The target was the tetracycline repressor TetR C-terminal domain-containing protein from Actinomycetota.

Target sequence: MTVDERHVFAALADELIPRAQGMPSASEAEVPTVWLDVALHARPDLIGPLREAIARAGTTAPRDSLEKLNSAHGQLFDALTTATAGAYLLNPDVRRLIGYPGQVPHPLTDDTAEYFDLLEKVVERGEIYRHASG

Starting binder: GRYKLFSWEADDVDMEIFLDEDDDDDDDFTLSIKVIVYDPELTDLTTNMAQSFGKVFVAIFFPDRPWEISSTITEDDDGNDVIHIKVKVTDNN

Here is the predicted structure of the unmutated complex.
């Protein structure tokens, strides 16, 4: 991946995964630089479609590029979103924020309890409680 | 039960991710992704992104388990599209 390709990819990835409360953007999680290369090493079949998606996006506004890829080039869009999601979820810091480090779901651990306490305080102060009962 | 893994609140979308366990079926889990979309022009794009996210999540965290994905779209009381992605992970063969 060239420097120009990474720049275009970063804009697309940040539109797919913008900064949110408690979670980094794609760029903040080092997706365009570190974790994309790890993801493409595991899935080299994604390299060709990803580079084509980047080439079609060019310098066009990222949301417009994503809408066009999604509507007219679904296979390229799928490669882009798979590579982006894969790179994001490979980042150990992202895995820690999600609280799921293993093959089996783990509820809160002692190491993550302070993070969830902080989130609860934010929810109590300003947000409608979001709970779907099973 | 249901375990909330995380929530993600951005300008145009709110996303919650849950892990649902069915104790009557010992080993089955469902990864549930709920996305409230505040800009209706984003619903199709967001549905496809959320599906990719769910598939990748299961591939990484449950690498040898079979799974099935489904999606539906409902409407909340304010008229926003609500995307429901479910990735059911079943027993190993």
């Amino acid at each position: 991946m060239t420097v120009d390709e990474r720049h275009v990819f970063a804009a697309l990835a940040d539109e797919l995964i913008p900064r949110a409360q408690g979670m980094p953007s794609a760029s903040e999680a080092e997706v365009p630089t570190v974790w994309l290369d790890v993801a493409l090493h595991a899935r080299p079949d994604l390299i060709g479609p990803l580079r084509e998606a980047i080439a079609r996006a060019g310098t066009t506004a990222p949301r417009d590029s994503l809408e066009k890829l999604n509507s007219a080039h679904g296979q390229l869009f799928d490669a882009l979103t798979t590579a982006t999601a894969g790179a994001y979820l490979l980042n150990p810091d992202v895995r820690r924020l999600i609280g799921y480090p293993g093959q089996v779901p783990h509820p809160l651990t002692d190491d993550t309890a302070e993070y969830f306490d902080l989130l609860e305080k934010v929810v109590e102060r300003g947000e409608i409680y979001r709970h779907a009962s099973g | 039960g249901r375990y909330k893994l995380f929530s993600w609140e951005a300008d145009d979308v709110d996303m919650e991710i849950f892990l649902d366990e069915d104790d009557d079926d010992d080993d089955d889990f469902t990864l549930s992704i709920k996305v409230i979309v505040y800009d209706p022009e984003l619903t199709d794009l967001t549905t496809n992104m959320a599906q990719s996210f769910g598939k990748v999540f299961v591939a990484i965290f449950f690498p040898d388990r079979p799974w099935e994905i489904s999606s539906t779209i409902t409407e909340d009381d304010d008229g926003n599209d609500v995307i429901h992605i479910k990735v059911k992970v079943t027993d190993n063969n």

All structures and binding outcomes described here were computed, not measured.

For F6L+D14L+M49L+F62S, the first trial, predicted binding was far lower than for the starting design. No reliable pose emerged. Binder Phe6 had rested on target Met23 and Ile98, Met49 on target Leu16, Ile17 and Thr81, and Phe62 on target Tyr100 and Pro105, so several hydrophobic contacts were disturbed together.

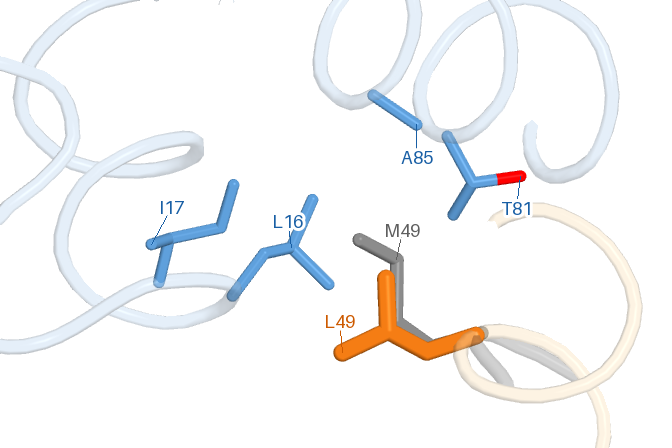
M49L overlaid on the earlier pose near target Leu16, Ile17 and Thr81, with the old side chain gray, the new one orange and target residues blue. Here and below, any dashes link polar atoms that lie close in one sampled model; the text counts only contacts that most of the models share.

Computationally, F6L+A10S+V56A+I60L bound less well than the starting design. The smaller binder Leu6 kept target Met23 but lost Ile98, and Ala56 kept target Ala85 but lost Thr82, suggesting thinner packing. Binder Leu60 still met target Leu89, while the salt bridge from binder Asp12 to target Arg63 disappeared.

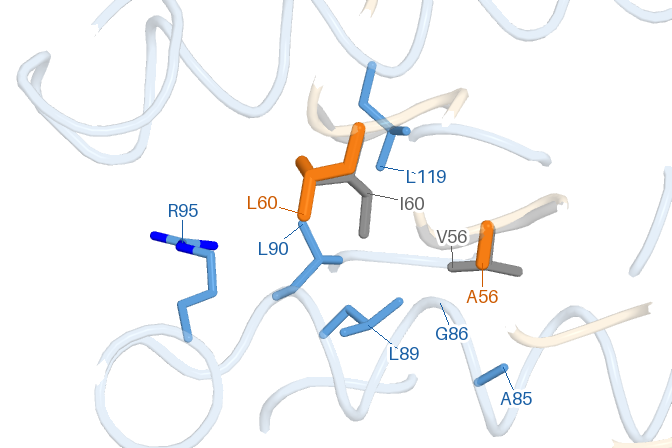
I60L and V56A near target Ala85, Gly86 and Leu89.

Predictions placed F6L+I36T+V56A+I60F far below the starting design. The binder had no dependable placement. The edits again shrank its side chains at 6 and 56, put a bulky ring where Ile60 had met target Leu89, and changed a strand residue without steady target contact. None could be blamed individually.

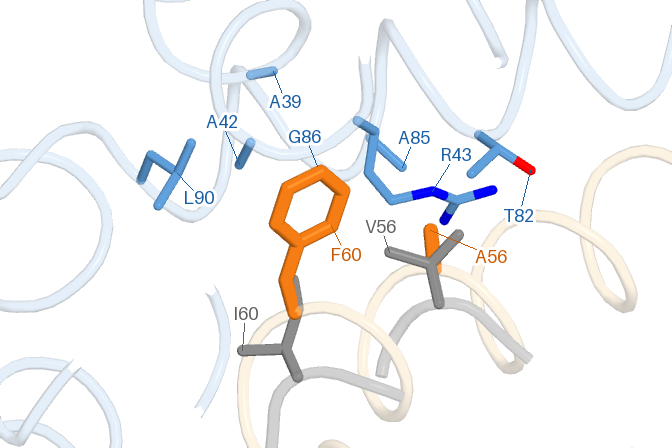
I60F and V56A with target Thr82, Ala85, Gly86 and Leu90.

Swapped into the starting design, L5F+F6L+E9R+L45F severely impaired predicted binding. Binder Phe5 gained target Ile98 and Tyr115, but the pose moved and the backbone hydrogen bond from position 9 to target Gln21 was lost. On the binder's first helix, Phe45 traded target Leu66 for Asn70, perhaps fitting less well than leucine.

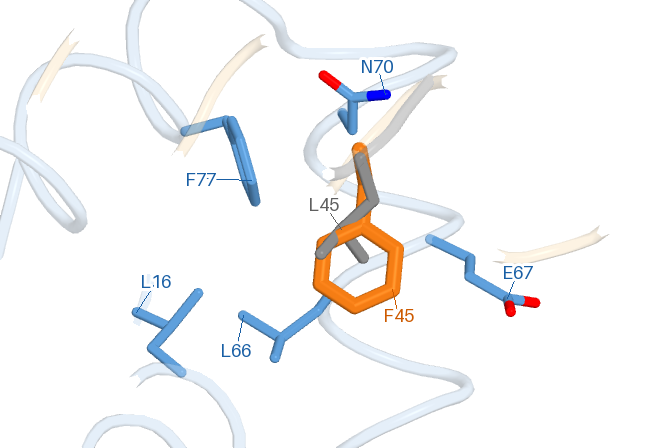
L45F among target Leu66, Glu67, Asn70 and Phe77.

For E16Q+D39E+D44F+S52N, modelled binding was lower than at the start. Binder Glu39 preserved the salt bridge to target Arg63, and Phe44 only grazed target Asn70. Binder Asn52 hydrogen-bonded to target Asp78 and Thr81 but lacked serine's packing against Thr81. The pose shifted, and the contacts offered no clear cause.

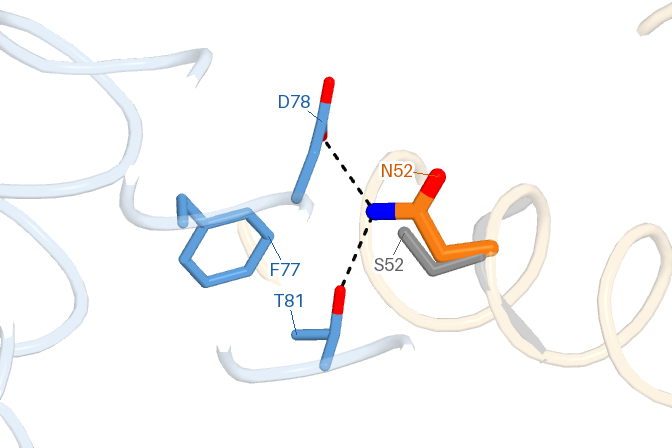
S52N beside target Phe77, Asp78 and Thr81.

In the calculations, L45N bound far more poorly than the starting design. No credible pose remained. Binder Leu45 had lain against target Leu66, Glu67 and Phe77, and a polar amide probably could not replace its hydrophobic surface there.

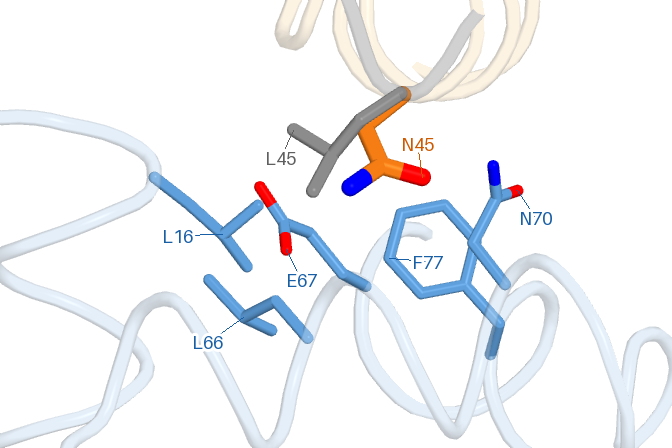
L45N overlaid on the earlier pose near target Leu66, Glu67 and Phe77.

F53T was predicted to fall far below the starting design. It too yielded no settled pose. Binder Phe53 had packed against target Leu89, and threonine, short, polar and less suited to a helix, likely left that leucine poorly covered.

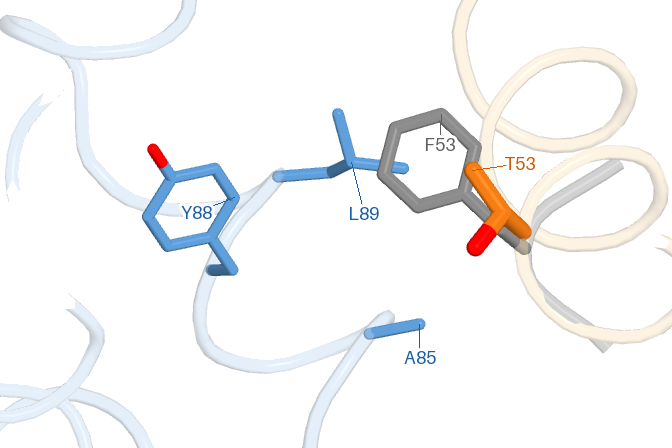
F53T overlaid on the earlier pose near target Ala85, Tyr88 and Leu89.

Introduced into the starting design, M49F boosted predicted binding. Binder Phe49 met target Leu16, Ile17 and Thr81 just as methionine had, so the larger, more rigid ring may simply have filled the site better. Although the pose shifted and binder Glu9 lost its backbone bond to target Gln21, this became the best design so far.

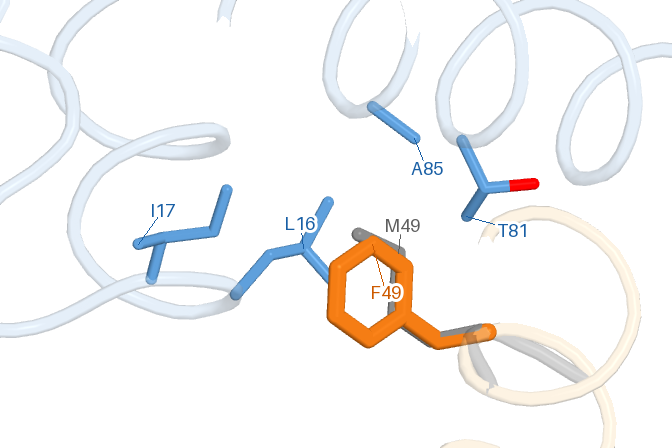
M49F against target Leu16, Ile17, Thr81 and Ala85.

For L5M+L45K+S52A+P63M, predicted binding was far lower than for the M49F design. The complex could not be modelled with confidence. Binder Lys45 brought charge to a position that needed hydrophobic character, judging by L45N, and Ala52 removed the hydroxyl that had bonded to target Thr81. Either could have contributed.

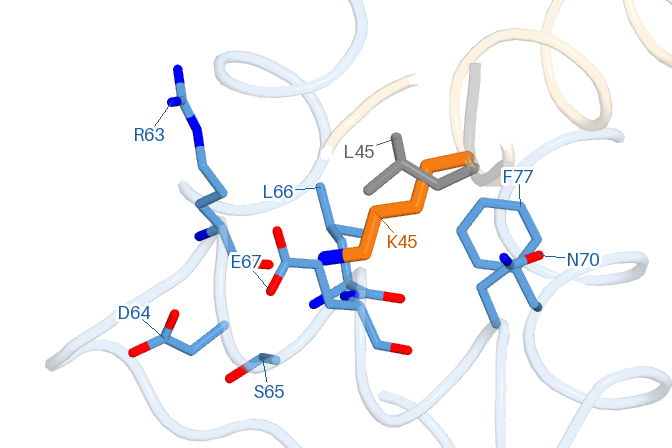
L45K overlaid on the earlier pose near target Leu66, Glu67, Asn70 and Phe77.

Computationally, Y3K+L5N+F61L+F62E compared unfavorably with the best design so far. The pose moved, and binder Leu61 met target Tyr100 where Phe61 had lain against target Arg95. Binder Asn5 touched target Ile98, while Lys3 and Glu62 found no steady partner. Losing aromatic side chains may have mattered, though none was tested alone.

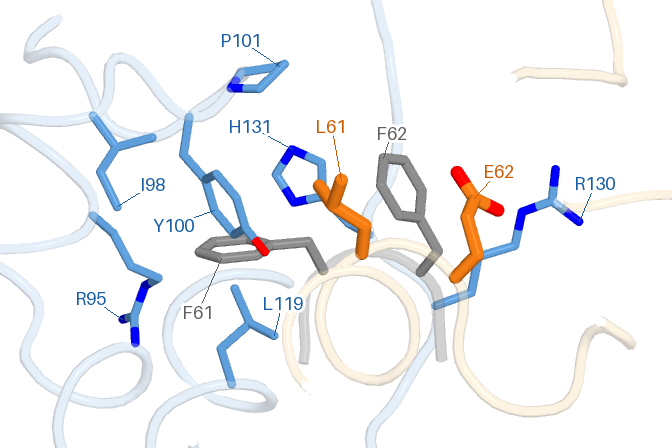
F61L and F62E near target Arg95, Ile98 and Tyr100.

Modelling placed W8M+D12N+L45I+I60L above the best design so far. In a shifted pose, binder Ile45 added target Leu66 and Phe77 to its contacts with Glu67 and Asn70, and Met8 reached target Met23 as well as Ala20. Binder Glu9 regained its backbone bond to target Gln21, and Ala10 settled against target Ala20. These gains apparently outweighed the lost salt bridge from binder position 12 to target Arg63 and the narrower contact of Leu60, which kept only target Leu89. No edit earned sole credit, and all four were carried forward with M49F.

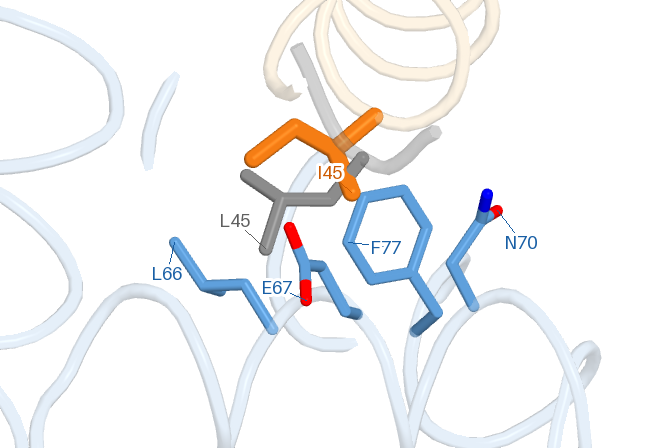
L45I among target Leu66, Glu67, Asn70 and Phe77.

Swapped into this new best design, E9T+L42Y+F49M+L60M weakened predicted binding. Yet contacts grew as the pose moved: binder Tyr42 hydrogen-bonded to target Glu15, Met49 added target Ala85, and Met60 added target Gly86 and Leu90. The contacts did not explain the decline, though undoing the beneficial M49F was a plausible cause.

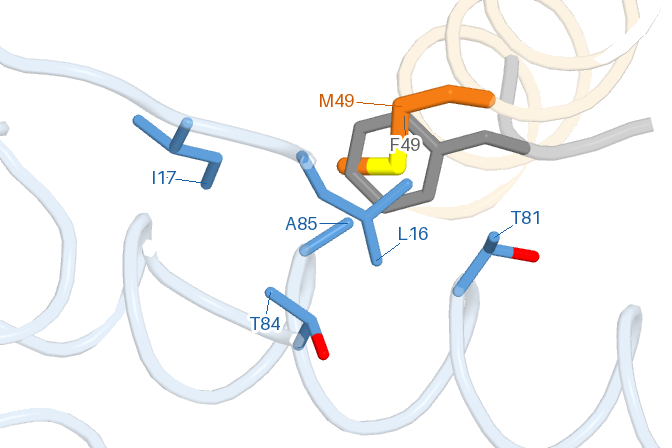
F49M near target Leu16, Ile17, Thr81 and Ala85.

For E9R+D39S+F49L+L60D, computed binding was lower than for the best design so far. Binder Leu49 no longer reached target Ile17, and Ser39 lost the salt bridge to target Arg63. Binder Asp60 exchanged packing on target Leu89 for a salt bridge to Arg95. That bridge and new hydrogen bonds from binder Asn48 in the shifted pose seemingly could not compensate.

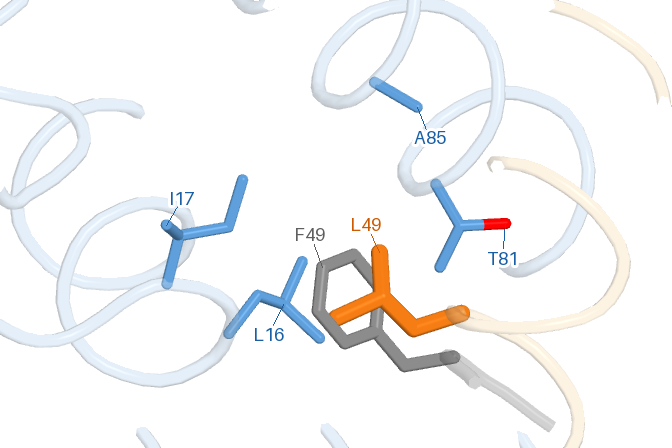
F49L near target Leu16, Ile17 and Thr81.

In the calculations, F6A+E41K+I45L+F53E bound far less well than the best design so far. No trustworthy pose was found. The binder lost the rings that had covered target Met23, Ile98, Ala85 and Leu89, and Lys41 put positive charge where glutamate had paired with target Arg63. After F53T, Glu53 was a strong suspect.

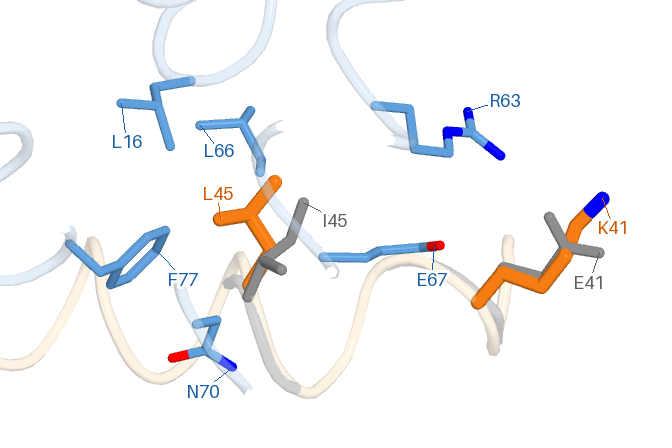
I45L and E41K overlaid on the earlier pose near target Arg63, Leu66, Glu67 and Phe77.

Predictions put K4R+E21W+D44P+I45L about level with the best design so far, which was retained. Despite a shift in pose, binder Leu45 kept isoleucine's target partners, suggesting that either aliphatic side chain suited the site. The other edited positions made at most glancing contact.

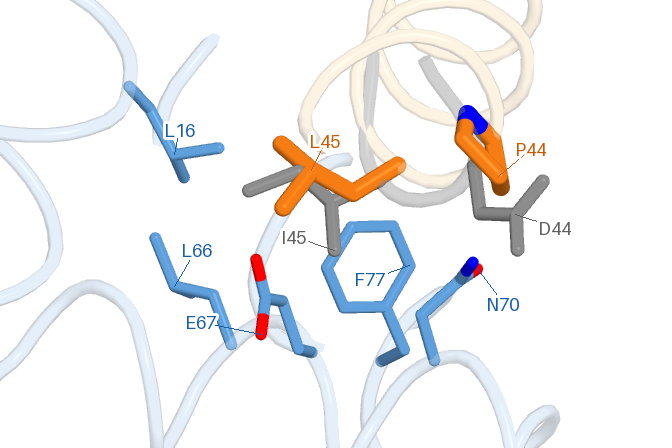
I45L and D44P near target Leu66, Glu67, Asn70 and Phe77.

Added to the best design so far, D39W+L60V+N92E+N93L impaired predicted binding. The pose changed, and binder Trp39 lay against target Arg63 without aspartate's salt bridge, while the shorter Val60 lost target Leu89. These losses seemed likelier causes than the binder's C-terminal edits, which had no steady target contact.

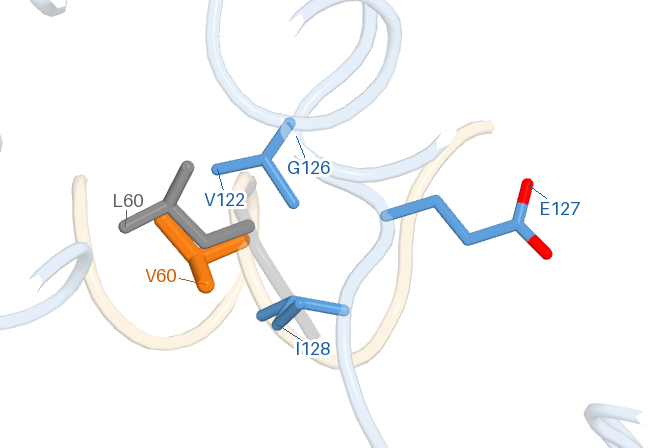
L60V with target Val122, Gly126, Glu127 and Ile128.

For E41S, predicted binding held about steady, and the edit was not kept. Binder Glu41 had paired with target Arg63 but also sat near the like charge of target Glu67. Serine only brushed them in an altered pose, so the lost attraction and repulsion may have cancelled.

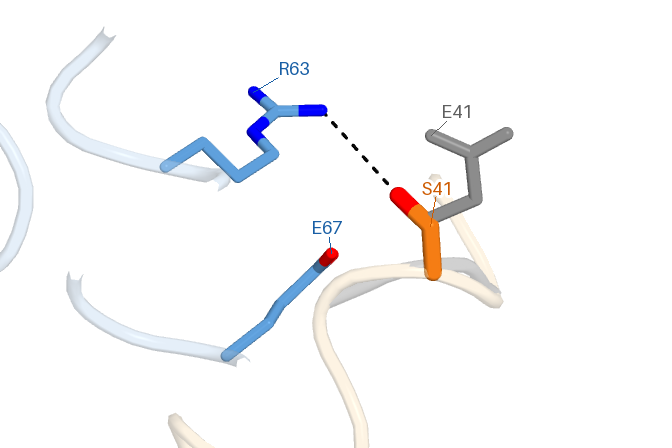
E41S near target Arg63 and Glu67.

Computationally, D44S bound comparably to the best design so far and was not adopted. Binder Ser44 hydrogen-bonded to target Asn70, which aspartate had only grazed, and binder Glu41 no longer lay close to target Glu67. Neither brought a clear gain, perhaps because water competes well at the interface rim.

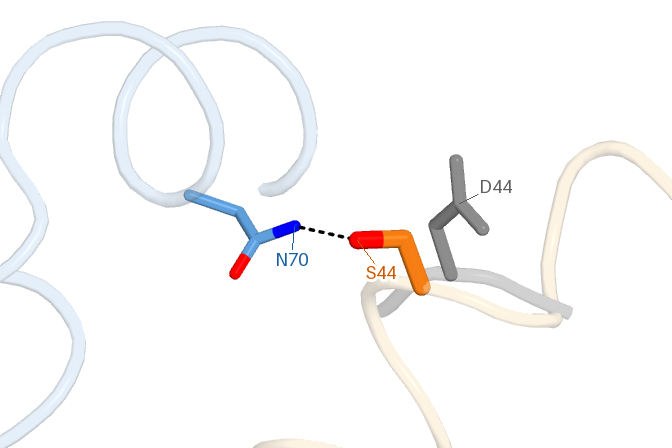
D44S beside target Asn70.

The best design overall carried W8M+D12N+L45I+M49F+I60L. It had a confidently modelled interface and was predicted to bind far better than the start.

Final binder: GRYKLFSMEADNVDMEIFLDEDDDDDDDFTLSIKVIVYDPELTDITTNFAQSFGKVFVALFFPDRPWEISSTITEDDDGNDVIHIKVKVTDNN

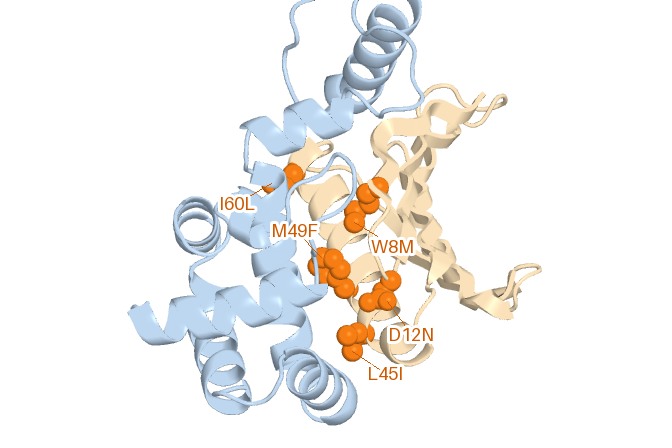
The whole final complex, with the target pale blue, the binder pale orange and side chains that differ from the start as orange spheres.

The predictions favored a binder whose first helix presented a largely hydrophobic face to the target. The best-supported choices were isoleucine or leucine at binder position 45 against target Leu66 and Phe77, phenylalanine at 49 against target Leu16, Ile17 and Thr81, and phenylalanine at 53 against target Ala85 and Leu89. Binder Val56, Phe57, Leu60 and Phe61 extended this face toward target Arg95 and Ile98, while Asn48 and Ser52 supplied hydrogen bonds to target Asn70 and Thr81.

On the flanks, the favored design set binder Phe6 and Met8 against target Met23, bonded the backbone of Glu9 to target Gln21, and paired Asp39 with target Arg63, though none was tested singly. Binder positions 41 and 44 tolerated serine. The predictions argued most clearly against polar or charged side chains at binder positions 45 and 53, and more tentatively against shrinking Phe6, Phe49 or Val56, or trading hydrophobic packing for extra polar bonds.